# Helical minibinder variants against Mmc1_1670

A binder at this site on Mmc1_1670, a nucleotide-binding protein from Magnetococcus marinus, faced a mixed chemical problem. Nonpolar side chains and exposed backbone lay among acidic groups, and covering the former risked stripping water from the latter. Variants of a 63-residue, two-helix binder were compared on this surface. All structures and effects reported here were computed by a predictive model rather than measured.

Target sequence: MPSFDIVSEVDLQEVDNAVNQTVKEITTRYDFKGSKSTLTREDAVITILADDAYKLEQVTEVLKGKMVRRSVDPHFLDFGTVEPASGAMVRQNVTVKQGIESEFAKKIVKTIKNAKLKVQAAIQGDQVRVTGKKRDDLQEAIALLKSQSFEQPLQFNNFRD

Starting binder: SEQDARDAEELRFLEQQREAYVAKKRREGASEEQVEKARARFERFIARVRARMERRRERRRRQ

The two are predicted to dock like this:
């Protein structure tokens, strides 16, 4: 039966490269002179530490710009709480959304089911597989999903007959 | 709710940060135009945080 996979894949090496370029820029910019602002990344979590919330927002905009230049969609970023940090600084954790988590996968499956399309959707690890009798039915599912305002980018691959 | 209280606390913190930053720019001799630009940028940032909070509230209501 025809099938394809719904995935949400991000190149974590390119994210790391964007983080490194962001650090390089903020250490050389005149408006950051004397600033203790920095970014660190551990696994899928980016920690932004900044002198104040104004600097935090500036760092965020630089990061997003570096990601765009590297063809990485900033919508992969999940911005956490902006909170006080020691030394009168400000901190924000930013999680990189790699793959489709269980609750998001359930939302995708429910969206397909509620549209009464002639396809079946199954959660497989961090992906969702869509199977149907006809390629046109698969294309309807793709069109539906592209019309949604999901909080995370989706890609469609692994098409099989 | 407790999450609503935490959201309110985050917004109060950001508003305090905005006012402290604006006051700092004025003490440093920034022009009125520069101060207003900084305030407007800060207000857009706070608006994005509010939008995130509202989206999270909508998700909680649907569960």
């Amino acid at each position: 039966m025809p099938s394809f996979d719904i995935v949400s894949e991000v190149d974590l090496q390119e994210v790391d490269n964007a983080v490194n370029q962001t650090v390089k820029e903020i250490t050389t910019r005149y408006d950051f002179k004397g600033s203790k602002s920095t970014l660190t990344r551990e696994d899928a979590v980016i920690t932004i530490l900044a002198d104040d919330a104004y600097k935090l927002e500036q760092v965020t905009e630089v990061l997003k710009g570096k990601m765009v230049r590297r063809s990485v969609d900033p919508h992969f970023l999940d911005f956490g709480t902006v909170e006080p940090a020691s030394g009168a600084m400000v901190r924000q954790n930013v999680t990189v959304k790699q793959g489709i988590e269980s609750e998001f996968a359930k939302k995708i499956v429910k969206t397909i089911k509620n549209a009464k399309l002639k396809v079946q959707a199954a959660i497989q690890g961090d992906q969702v597989r869509v199977t149907g009798k006809k390629r046109d039915d698969l294309q309807e599912a793709i069109a539906l999903l592209k019309s949604q305002s999901f909080e995370q980018p989706l890609q469609f691959n692994n098409f099989r007959d | 709710s407790e999450q609503d209280a935490r959201d309110a606390e985050e917004l109060r913190f950001l508003e305090q940060q905005r006012e402290a930053y604006v006051a700092k720019k004025r003490r440093e001799g920034a022009s009125e135009e520069q101060v207003e630009k900084a305030r407007a940028r800060f207000e857009r940032f706070i608006a994005r945080v509010r939008a995130r909070m509202e989206r999270r509230r909508e998700r909680r209501r649907r569960q």

Each round introduced mutations into the reference, the best binder up to that point. Residues belong to the binder unless assigned to the target.

## The target's strand patch and Tyr54

Round 1 combined Phe13→Val + Arg41→Ile + Arg59→His. Phe13 lay on a strand patch formed by target Val82, Glu83, Pro84 and Val90. Arg41 touched target Tyr54 and paired with target Glu57, while Arg59 had no stable partner. When these mutations were applied, predicted binding fell sharply. The binder could no longer be placed reliably. Loss of the ring or the salt bridge may have been responsible, but their effects were not separated.

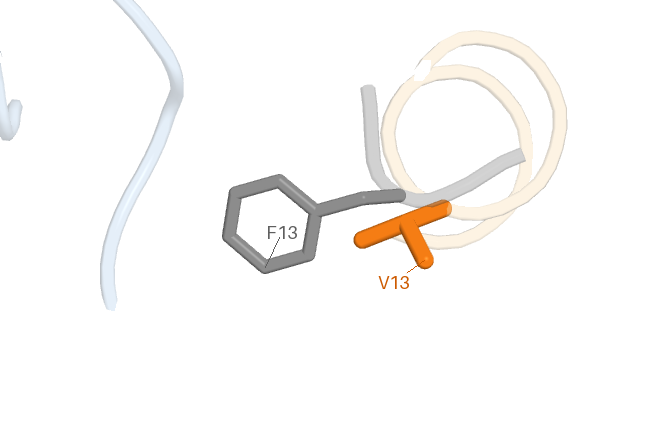
Phe13→Val, with the old binder laid onto the new pose, the old side chain gray and the new one orange; target residues, blue in other close-ups, were too distant to draw. In every panel, a dashed line is a polar contact in that particular model; the text follows the consensus of the predictions, so the two can differ.

Round 2 tested Tyr21→Val, at a helix 1 position that rested against target Tyr54. The binder carrying it was predicted to underperform the reference by a wide margin. No dependable pose emerged, suggesting that a short, branched side chain could not replace the contact between rings.

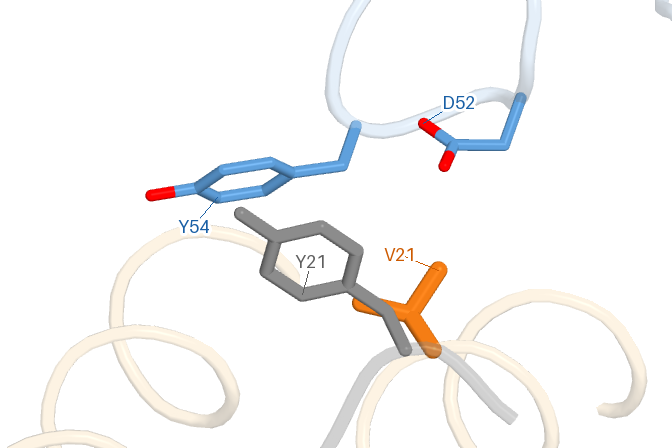
Tyr21→Val beside target Asp52 and Tyr54.

Round 3 introduced Ala38→Gly in helix 2, where alanine only grazed target Tyr54. With glycine in place, the binder outperformed the reference in the prediction and replaced it. The contact remained marginal and did not explain the gain, although removing the methyl group may have eased nearby packing.

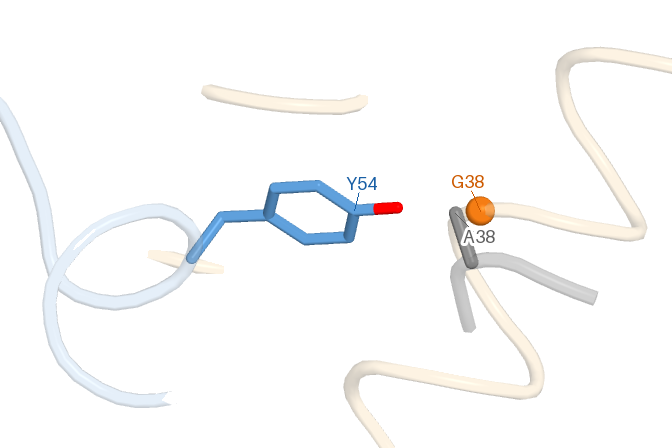
Ala38→Gly beside target Tyr54.

Round 4 paired Tyr21→His + Lys37→Glu. Tyr21 contacted target Tyr54, whereas Lys37 made no lasting contact. The variant was predicted to bind more strongly than the reference, and both mutations were carried forward. His21 still lay against target Tyr54, and Glu37 had no steady partner. Histidine plausibly preserved a flat ring contact with less bulk, but the charge reversal could also have contributed.

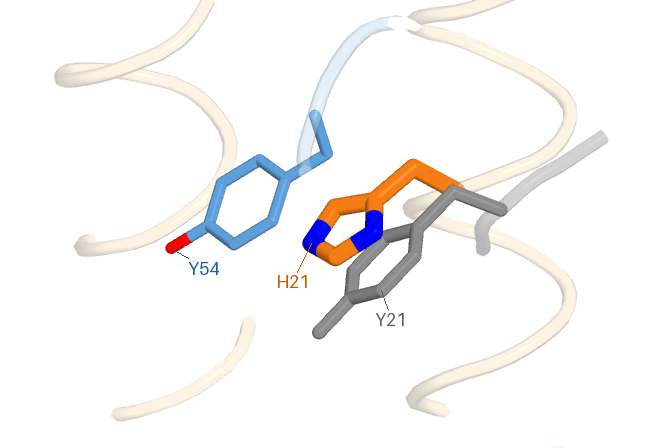
Tyr21→His beside target Tyr54.

## The nonpolar centre and charged rim

Round 5 combined Phe13→Tyr + His21→Leu + Phe45→Arg. Phe13 covered the target's strand patch, His21 met target Tyr54, and Phe45 sat against target Ala53, Leu56 and Glu57. On making these changes, computed binding dropped steeply, and no reliable pose was found. Burying arginine in a largely nonpolar site could have been costly, as could either of the other mutations.

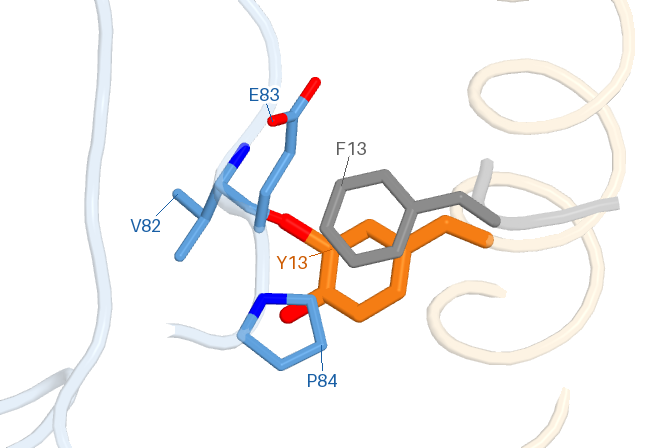
Phe13→Tyr with target Val82, Glu83 and Pro84, the old binder laid onto the new pose.

Round 6 tested Arg59→Glu, at a position without consistent target contact. This binder matched the reference in predicted binding and was not retained. Glu59 formed a salt bridge with target Lys107. Such peripheral ion pairs often barely repay the cost of shedding water, which may have been the case here.

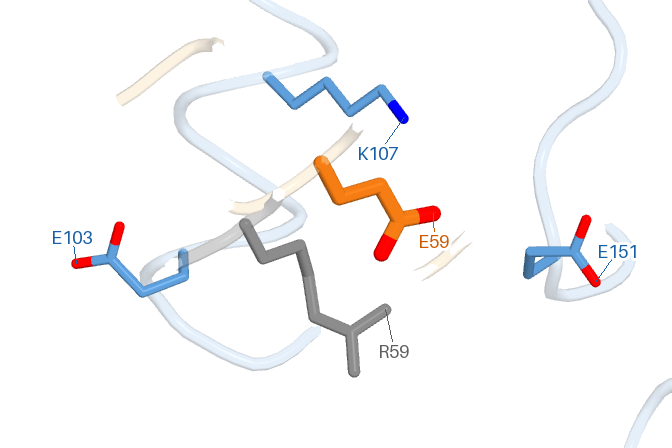
Arg59→Glu with target Glu103, Lys107 and Glu151.

Round 7 introduced Phe42→Ile, replacing a ring that touched target Ala53 and Tyr54. With isoleucine in place, modelled binding was about level with the reference, which was kept. Ile42 retained only target Tyr54, and Arg52 stopped packing against target Phe79. However, Gln17 reached target Asp52, Glu37 hydrogen-bonded to target Tyr54, and Phe45 met target Val82. These adjustments may have offset the losses.

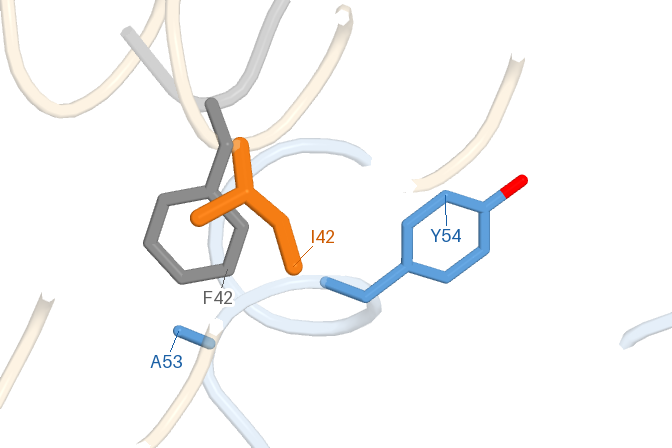
Phe42→Ile with target Ala53 and Tyr54.

Round 8 combined His21→Tyr + Arg56→Lys + Arg62→Gln. His21 lay against target Tyr54, Arg56 brushed target Phe79, and Arg62 had no regular partner. The variant was predicted to bind less strongly than the reference. Tyr21 kept the ring contact, Lys56 engaged target Asp78 and the backbone of target Phe79, and Gln62 skimmed target Lys107. Arg41 gained a hydrogen bond to target Tyr54 but lost target Glu57, while Arg48 lost its salt bridge to target Glu61. The broken ion pairs may have outweighed the additions, though no single mutation could be blamed.

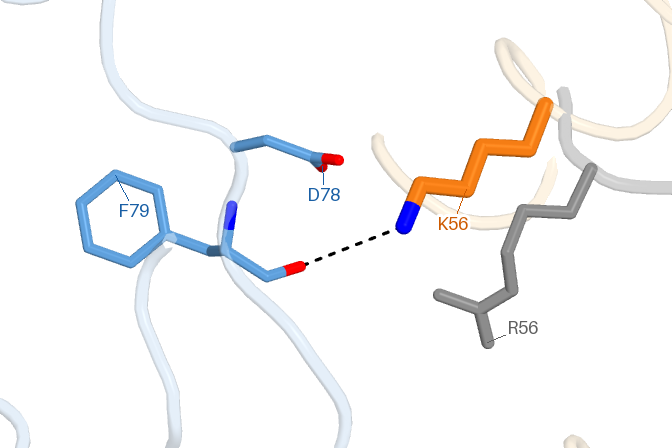
Arg56→Lys with target Asp78 and Phe79.

Round 9 tested Phe45→Leu, at the position contacting target Ala53, Leu56 and Glu57. When leucine was substituted, predicted binding went down greatly. Leu45 no longer reached target Leu56, Phe13 lost target Val82, and Arg48 lost target Glu61. Arg41 shifted its salt bridge from target Glu57 to target Glu61 and touched target Gln58, while Glu37 hydrogen-bonded to target Tyr54. In this background, the smaller side chain appeared to unsettle packing well beyond its own site.

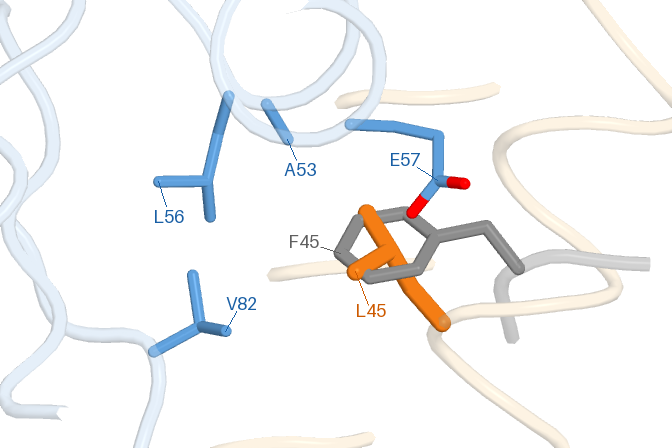
Phe45→Leu with target Ala53, Leu56, Glu57 and Val82.

## Helix 1 contacts and the target's acidic residues

Round 10 combined Phe13→Tyr + Arg48→Gln + Arg59→Lys. Phe13 occupied the target's strand patch, Arg48 paired with target Glu57 and Glu61 close to target Lys64, and Arg59 lacked a stable contact. The resulting binder was predicted to fall far short of the reference, and its placement was uncertain. Both variants containing Tyr13 had now fared poorly, hinting that the hydroxyl was unwelcome, but removal of the Arg48 charge offered another explanation here.

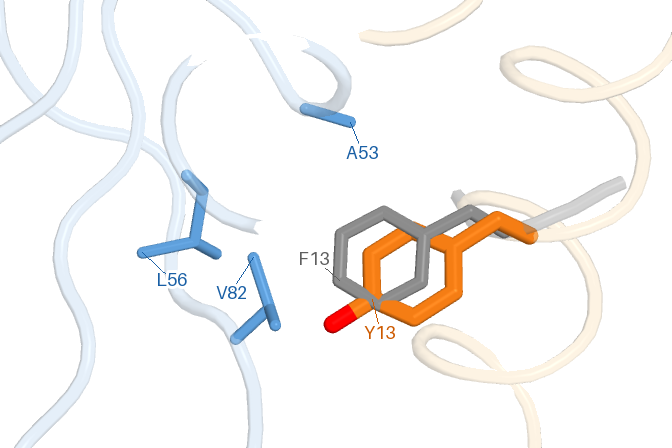
Phe13→Tyr with target Ala53, Leu56 and Val82, the old binder laid onto the new pose.

Round 11 introduced His21→Ile, at the contact with target Tyr54. With this mutation in place, the binder was computed to be far weaker than the reference and had no well-defined pose. Together with the valine result, this suggested that position 21 needed a flat ring and that hydrophobicity alone was insufficient. The low helix propensity of both β-branched residues may also have mattered.

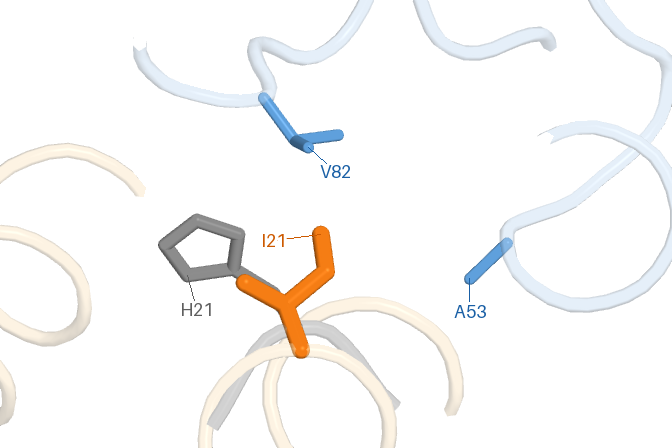
His21→Ile with target Ala53 and Val82, the old binder laid onto the new pose.

## The target helix around Ala53

Round 12 paired Lys24→Arg + Phe42→Ile. Lys24 had no persistent contact, and Phe42 rested on target Ala53 and Tyr54. The variant was predicted to bind about as strongly as the reference and was set aside. Arg24 formed a salt bridge with target Asp52, which Gln17 also touched. Ile42 kept only target Tyr54, where Glu37 added packing and a hydrogen bond. As in round 6, an extra ion pair seemed to bring little.

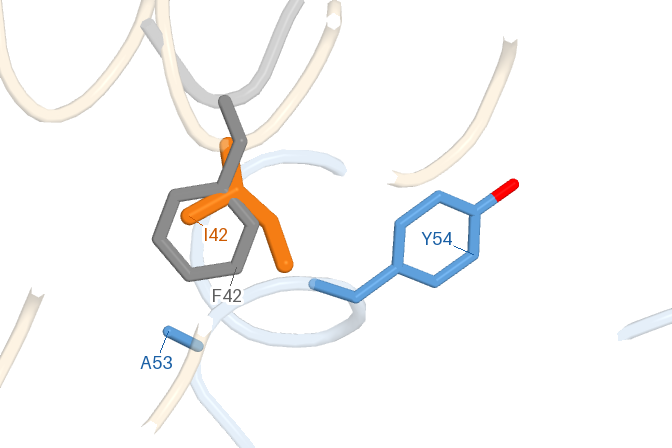
Phe42→Ile beside target Ala53 and Tyr54.

Round 13 paired His21→Tyr + Phe45→Leu. His21 met target Tyr54, and Phe45 met target Ala53, Leu56 and Glu57. When both were replaced, expected binding declined sharply. Tyr21 preserved its contact, but Leu45 missed target Leu56 and Phe13 lost target Val82 and Glu83. Arg44 took over the salt bridge to target Glu57 from Arg41, which now touched target Gln58. The resemblance to round 9 pointed to Leu45 as the likely main cause.

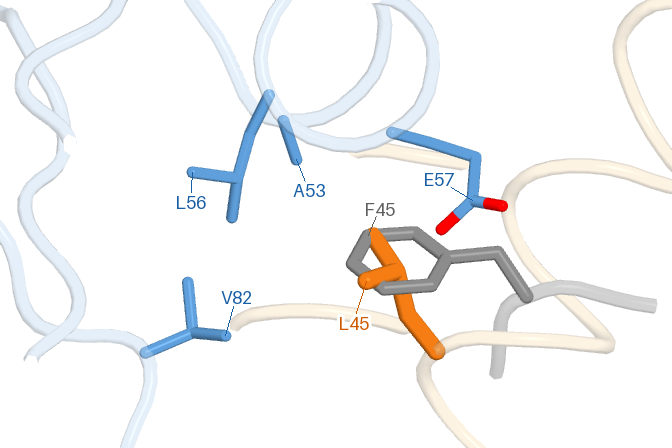
Phe45→Leu beside target Ala53, Leu56, Glu57 and Val82.

Round 14 combined Glu9→Arg + Phe42→Ile + Phe45→Leu. Glu9 had no steady partner, Phe42 touched target Ala53 and Tyr54, and Phe45 touched target Ala53, Leu56 and Glu57. The binder carrying these mutations was predicted to outperform the reference and succeeded it.

Ile42 held both earlier contacts, Leu45 kept target Ala53 and Glu57, and Phe13 stayed fully seated. Glu37 engaged target Tyr54 and Arg41 reached target Gln58, although Arg48 lost its salt bridges and Arg52 its packing against target Phe79. Ile42, about one helical turn from Leu45, may have let the smaller side chain settle without displacing helix 1. Arg9 made no stable contact, but its charge could have favored this acidic surface, and the two explanations were not separated.

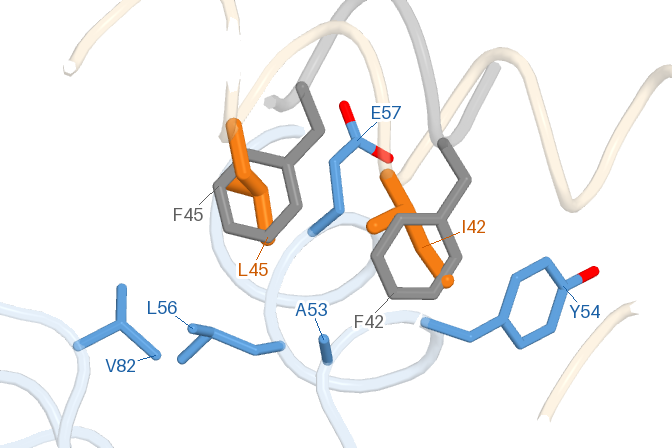
Phe42→Ile + Phe45→Leu with target Ala53, Tyr54, Leu56, Glu57 and Val82.

## The whole interface

The round 14 variant was the best overall, with predicted binding far better than that of the starting binder. It carried Glu9→Arg + Tyr21→His + Lys37→Glu + Ala38→Gly + Phe42→Ile + Phe45→Leu.

Final binder: SEQDARDARELRFLEQQREAHVAKKRREGASEEQVEEGRARIERLIARVRARMERRRERRRRQ

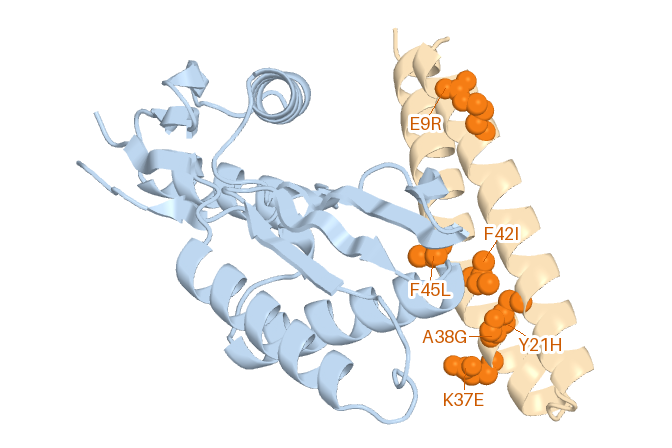
The final complex, with the target pale blue, the binder pale orange and side chains that differ from the start as orange spheres.

On helix 1, the predictions favored designs with phenylalanine at position 13 over the target's strand patch, although this residue was never varied alone. They also favored a flat ring at position 21 against target Tyr54, histidine in the best design. Glu10 and Gln17 hydrogen-bonded to the backbones of target Val82 and Ala53, respectively, and Leu14 covered target Val82, but none of these was mutated.

On helix 2, the favored arrangement had glycine at position 38, Glu37 beside target Tyr54, and Arg41 and Arg44 paired with target Glu57. Arg48 lay against target Phe79, and Arg55 paired with target Glu151. Positions 42 and 45 held nonpolar side chains over target Ala53 and appeared best chosen together, since Leu45 was favored only alongside Ile42 and Arg9. The predictions argued against β-branched residues at position 21, shrinking Phe45 in isolation, and relying on added peripheral salt bridges to strengthen binding.